Designing a Minibinder for a UspA Domain Protein

A phenylalanine projects from a helix of the target, a UspA domain-containing protein from Solidesulfovibrio, and offers its flat, nonpolar ring to a binder. The starting design, a helical minibinder of 93 residues, lays its fourth and fifth helices around this ring. All structures and outcomes below are computational predictions from a structural model, plausible but not verified by measurement.

Target sequence: MTGVLVVLDESGKAIGQGLALARQLGQTAVGLFVYERGWNVYIGHDWLLGSNARATFLGYIEEHEKAAEAELKARFLAEALAAGVDARFEAICCDDLEHLTDAVIREAREGGYGHIVCADPLTRGLSPRRGGTAALLRGAPCPVVLAGQTVAAA

Starting binder: PSLDDLERELEAAAGKPAQENLDILEKYLDPYGEEVKELFDELKEKVKAIGKDIKKIADEVYKFGTEALKANPAFVNFAKIIYKAVVRWVAHQ

Modelled complex:
């Protein structure tokens, strides 16, 4: 499959640049949301704290992840429609021992995309953890475009 | 300040008193706004009043996490780090 893989995070920075690239190339844009699996694997180790406060907290975290996915899907697809770009949305999980960038690389290999567009992971605050921009640039099977910077994958 | 740095500090502090772990958390709260910081100040007072009751301290931290998420949905990745930190801290007690 030829296409532009647009990695979605709460910043939304990759959406505009990803859609512009897909339109320029006449290709489909695929919006990618990555769940972090295993962040709550410690639930079994926290058996001493069986409590309503704990259960409520875990529930709110999960609800916010679901809401973030839904919002990013809606925003990406709406912006793609407005730009006249064919678009799809995909969600994947990181494996327990896998960082966000590893999951993105795996999806890019399996999908055969021509480009990856993602936000600069150095932007403040709320980026998904770990793996880093350097790891993505080293491991990507195709060119990577960082939103807000001019960078070419080697 | 990065959440990676926060998590490393909390991992190193798992064997230390609750107040020292709260001091670490406080250093990273500025991006989440004044309401989250006010909720955190309340948490610090509650934990001081509780003393050494591990279960009560953990429950108050979880309640803070819930209220902080309500106040600022962007707190979600911080919240995951808090959950893991409580689990580690409890294991050291």

Mutations are always made in the binder. Each mutant is built from, and compared with, the best design so far, called the parent sequence.

1. L69K/N77D/A79K is strongly disfavored by the calculation, which finds no reliable placement for it. In the parent, L69 of helix 4 lies against target F57, Y60, I61 and H64, and A79 of helix 5 meets target F57 and I61. N77 only grazes target L126. Two lysines are thus directed at a largely nonpolar surface, where burying their charges would probably be costly.

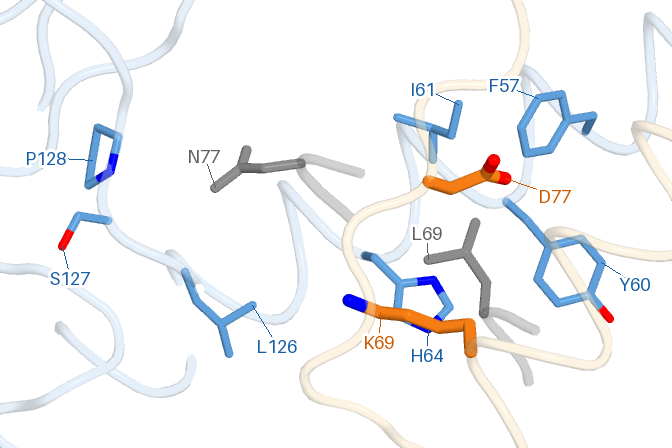
L69K and N77D laid onto the parent pose near target F57, Y60, I61, H64 and L126, with old side chains gray, new ones orange and target residues blue. Here and below, any dashes link polar atoms that lie close in one sampled model; the discussion ignores those that don't recur across predictions.

2. N77Y/Y83D comes out far ahead in the prediction. On helix 5, Y77 reaches much farther than the asparagine, hydrogen bonding to target E10 and resting against target E36, R124 and G125. D83 gives up the tyrosine's contacts with target I43 and F57 but keeps W39 and L58, and it replaces a hydrogen bond to target R54 with a salt bridge. The pose shifts: binder K80 leaves target W39, while binder S2 and L3 gain contacts with the target loop spanning S127 to R130. The charge pair and the wider footprint may both contribute. This mutant becomes the parent sequence.

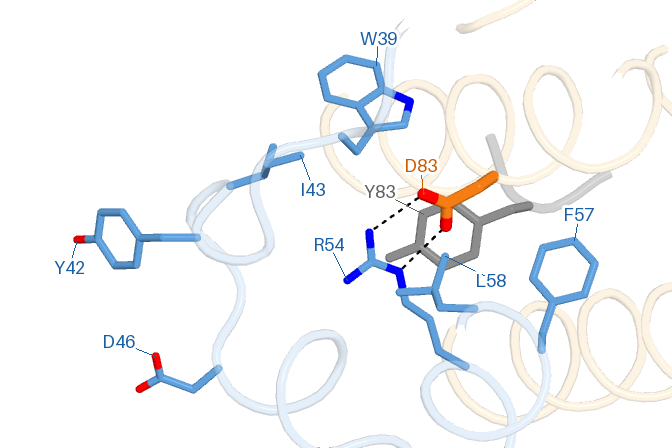
Y83D among target W39, I43, R54, F57 and L58.

3. D4S/P31F/D83N is a poorer predicted binder than its parent. D4, on helix 1, forms a salt bridge with target R129 and a hydrogen bond to the backbone of R130, whereas serine merely brushes target E98. N83 bonds to the backbone of target W39 but, being neutral, loses the salt bridge to R54. F31, on helix 2, makes fuller contact with target L126, yet binder S2 and L3 lose contacts along the same loop. The likely cost is the removal of two carboxylates from their arginine partners.

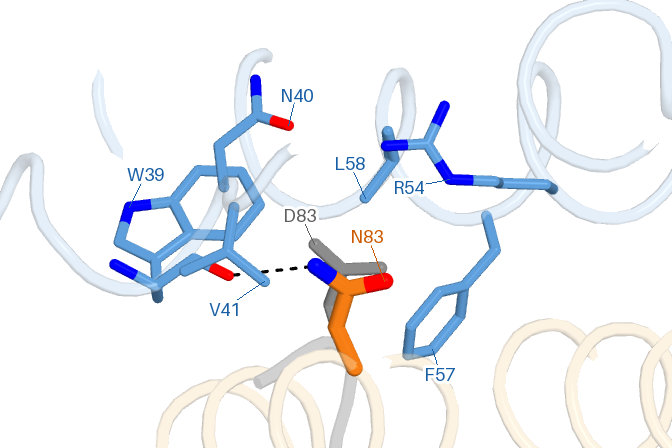
D83N with target W39, R54 and L58.

4. I54Y/Y77W/K80W is expected to hurt badly, and the model cannot dock it with confidence. Parent K80, on helix 5, pairs with target E65, bonds to the backbone of E36 and lies along I61. Tryptophan cannot supply that charge. The mutant also enlarges Y77, removing the hydroxyl available to target E10, and puts a ring in place of helix 4's I54, next to target W47. Crowding may compound the loss of polar contacts.

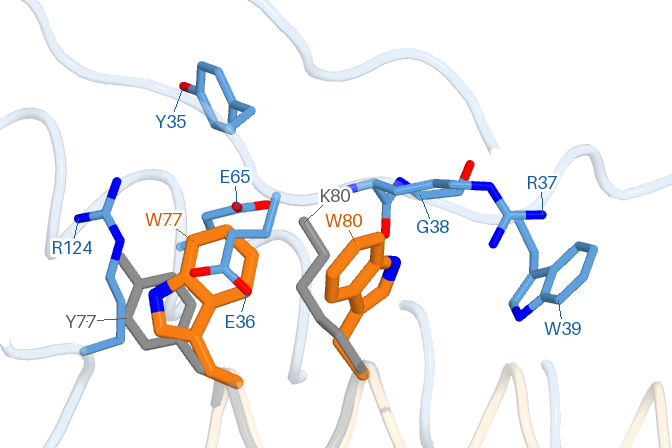
Y77W and K80W laid onto the parent pose near target E36, W39, E65 and R124.

5. L3V/A74T scores far below the parent in the calculation. L3, on helix 1, rests against target S127 and R129 and shares a backbone hydrogen bond with P128. Valine retains only a glancing contact with R129. On helix 5, A74 fits against target G125 and L126, but threonine hardly reaches G125. The pose moves, and binder S2, D4 and E7 also lose contacts, including E7's salt bridge to target R129. Both new residues branch at the beta carbon, a shape that may suit neither the helices nor their close fit to this loop.

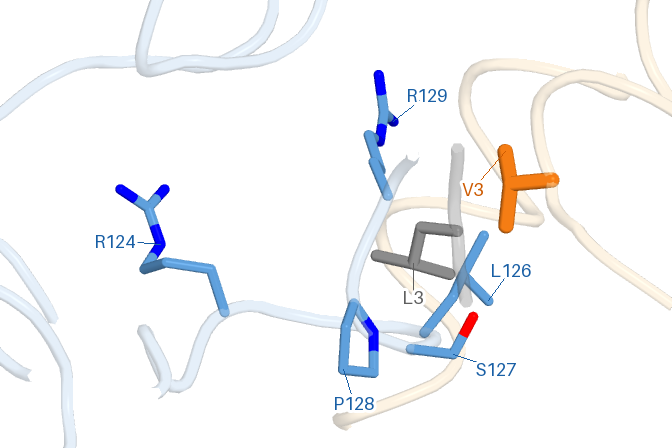
L3V beside target S127, P128 and R129.

6. L3V/P73E/K80Q falls far behind in the prediction and yields no dependable complex. Besides shortening L3 again, it replaces P73, which meets target H64 from helix 5, with an acid. Glutamine at position 80 can still donate hydrogen bonds but cannot form a salt bridge with target E65. The binder therefore becomes more negative near an acidic patch, although L3V, shared with the previous mutant, could also account for the result.

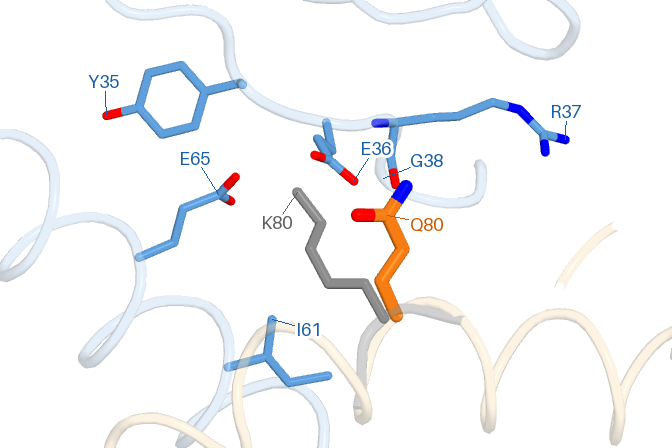
K80Q laid onto the parent pose near target E36, I61 and E65.

7. With I54V/A79D/K84M, the calculation again strongly disfavors the mutant and settles on no clear binding mode. Valine shortens the side chain facing target W47. Methionine replaces a helix 5 lysine that touches target W39 and sits near the like charge of R37, a change that might seem harmless. A79D is the more obvious suspect, since it points a carboxylate at nonpolar target F57 and I61.

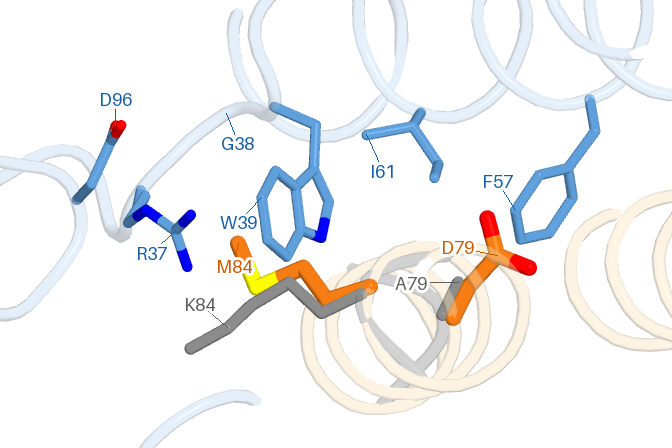
K84M and A79D laid onto the parent pose near target R37, W39, F57 and I61.

8. P73Q/K80H is a much poorer predicted binder, with no trustworthy pose. Glutamine replaces the compact proline ring against target H64. Histidine is shorter than lysine and mostly uncharged at neutral pH, so it is unlikely to preserve the salt bridge to target E65. The result fits a need for lysine at position 80, but the change at position 73 prevents a clean test.

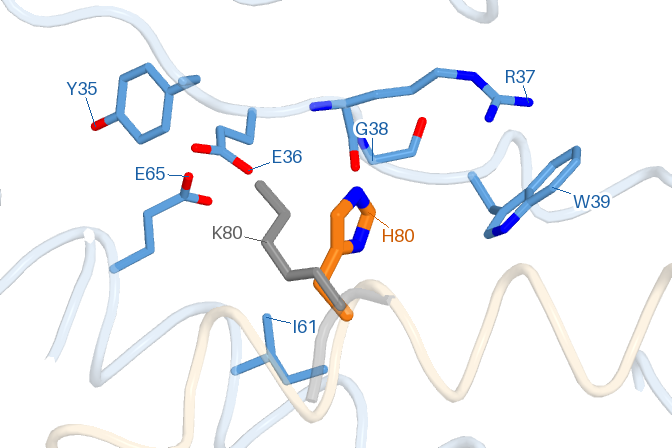
K80H laid onto the parent pose near target E36, I61 and E65.

9. A58V/V76A/A91G scores below the parent in the prediction. V76, on helix 5, covers target I61, H64 and E65, while alanine only skims the first two. Binder I82 also loses contact with target F57. V58, on helix 4, keeps the alanine's contact with target W47, and position 91 remains marginal to target H45. Thinner packing against the target helix is a plausible cause, and the glycine may also loosen helix 5.

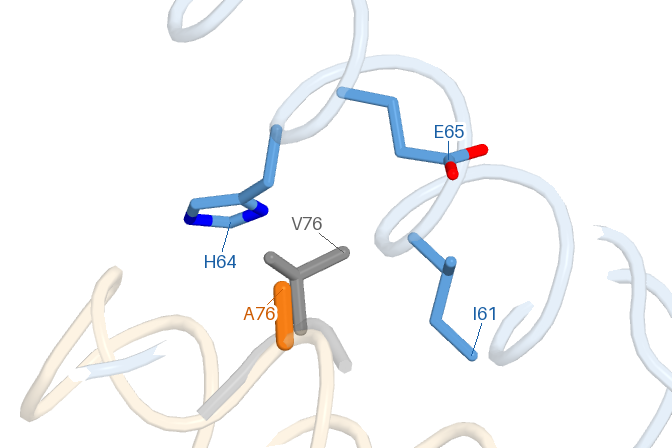
V76A facing target I61, H64 and E65.

10. K55I/A79V is expected to hurt greatly, leaving the binder without a credible placement. Parent K55 lies against target W47 from helix 4, and isoleucine is a shorter, branched substitute. Valine at position 79 is nonpolar, as target F57 and I61 would seem to require, but it is bulkier than alanine. Taken with the lysine and aspartate mutants, this suggests that space at position 79 is tight, though none of them changes that position alone.

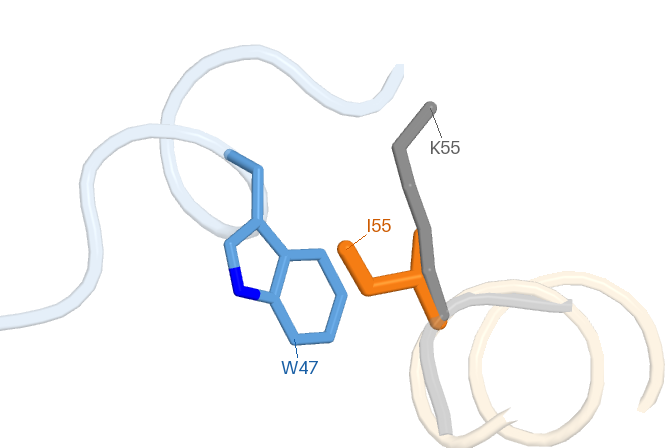
K55I laid onto the parent pose beside target W47.

11. I54Q/A74S/V87N is favored by the calculation. Q54 keeps the contact with target W47, and S74, small and unbranched, stays against target G125 and L126. The clearest change is on helix 5, where V87 has only faint contacts with target I43, L48 and R54. Asparagine settles against target Y42 and I43 and hydrogen bonds to the backbone of G44. An amide suits the exposed backbone of a loop, so this bond may explain the gain, although the three effects cannot be separated. The mutant is carried forward as the new parent sequence.

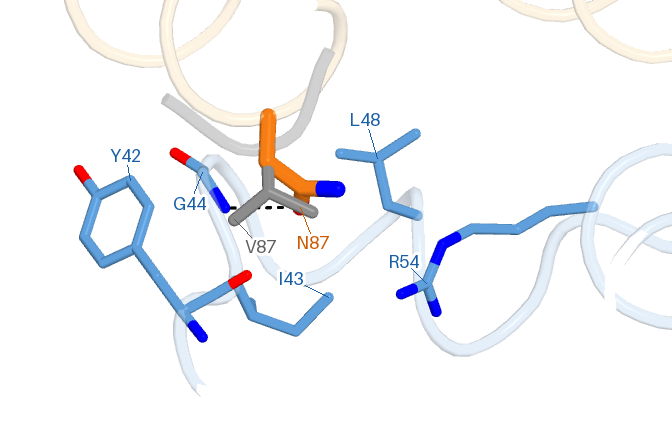
V87N beside target Y42, I43 and G44.

12. G65V/P73Y/I82W comes out far behind in the prediction. Locally, two mutations look productive: V65, on helix 4, makes firmer contact with target F57, and Y73 extends from target H64 to Y60, I61 and E65, hydrogen bonding to the last. However, W82, on helix 5, loses the isoleucine's contact with F57, and the pose shifts. Binder K55 and D59 gain contacts around target L49, while binder S2 and L3 lose contacts with target S127, P128 and R130. The added bulk seems to displace the binder, so that local gains cost contacts elsewhere.

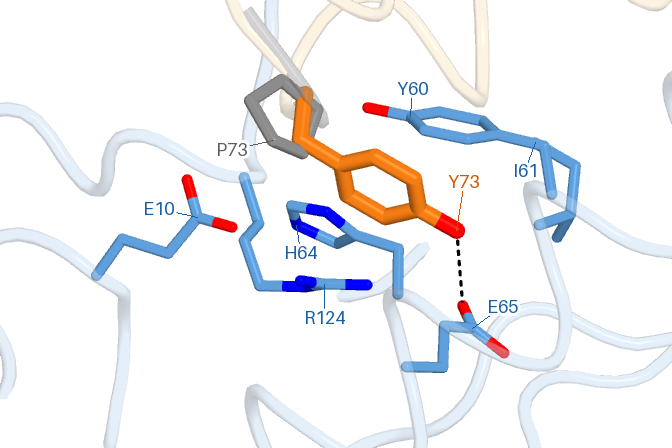
P73Y with target Y60, I61, H64 and E65, the old binder laid onto the new pose.

13. E42K/Y77D/D83L is heavily disfavored by the calculation. Position 42, on helix 3, makes no lasting target contact in either form. In this parent, Y77 lies against target E65, R124 and G125 and hydrogen bonds to R124, whereas aspartate keeps only a bond to the backbone of G125. L83 fits among target W39, R54, F57 and L58 but forfeits the salt bridge. Helix 4 gains contacts, while binder S2 and L3 lose their hold on target P128 to R130. Extra nonpolar contact apparently cannot offset these losses.

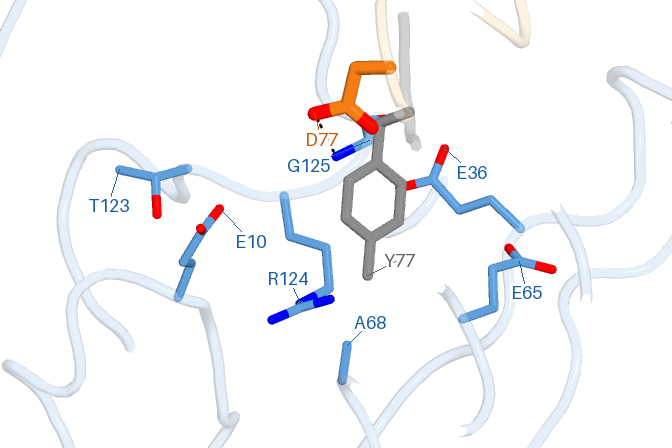
Y77D near target E65, R124 and G125.

14. D4P/L69V scores far below the parent in the prediction. Parent D4 engages target H99, R129 and R130, but proline has neither a charge nor a hydrogen-bonding side chain and makes no lasting contact. Binder S2 and L3 lose contacts as well. V69 only skirts target Y60 and H64, giving up the leucine's contact with F57. Two separate parts of the interface appear to weaken, and a new salt bridge from binder K80 to target E36 does not compensate.

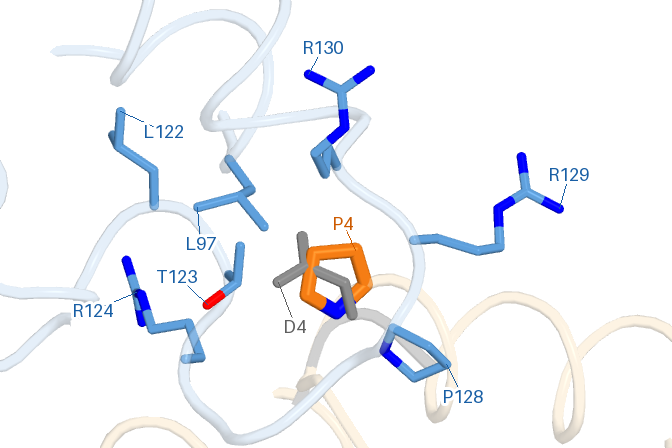
D4P beside target P128, R129 and R130.

15. Y62F/I82M/N87Q is about level with the parent in the prediction. F62, on helix 4, loses a hydrogen bond to target R54 but keeps its ring against L48, A53, R54 and F57. M82 preserves the contact with target F57, and Q87 bonds to the backbone of target I43 instead of G44. These conservative changes seem tolerated, though new contacts from binder K63, L69 and K84 could mask small losses. The parent sequence is retained.

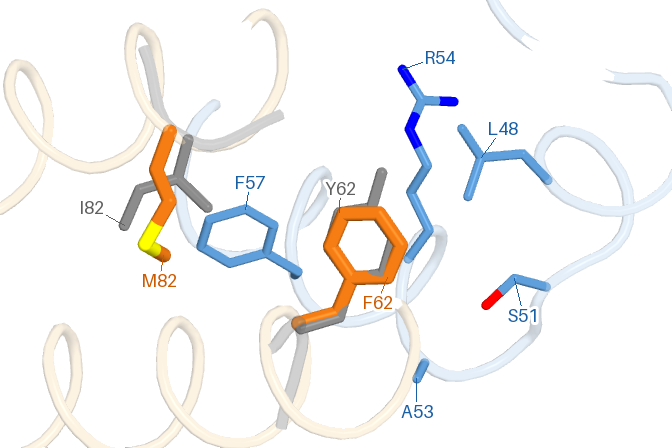
Y62F and I82M near target L48, A53, R54 and F57.

The best design is mutant 11, which carries I54Q/A74S/N77Y/Y83D/V87N relative to the start. It is a far better predicted binder than the starting design, and its interface is modelled with confidence.

Final binder: PSLDDLERELEAAAGKPAQENLDILEKYLDPYGEEVKELFDELKEKVKAIGKDQKKIADEVYKFGTEALKANPSFVYFAKIIDKAVNRWVAHQ

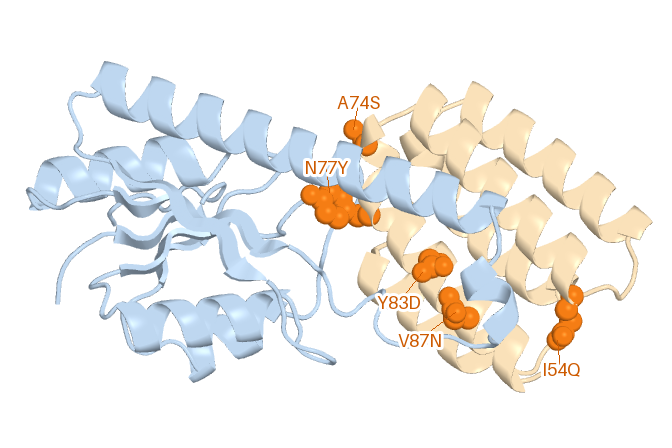
The whole final complex, with the target pale blue, the binder pale orange and side chains that differ from the start as orange spheres.

The predictions favor a closely fitted nonpolar center over target F57, Y60, I61 and H64. Binder position 62 accepts either tyrosine or phenylalanine, and position 82 isoleucine or methionine, while L69, P73, V76 and the small A79 are best preserved. Around this center, the model prefers complementary charges: binder D83 for target R54, K80 for target E65, and D4 and E7 for target R129. It also favors an amide at position 87 for the backbone of target I43 or G44. Against the target loop from R124 to R130, it prefers tyrosine at position 77, alanine or serine at 74, and leucine at 3. Because every mutant combines mutations, these preferences are inferences. They argue against burying charge or adding bulk at the center, removing the salt bridges around it, and making any change that pulls the binder's N terminus away from the target loop.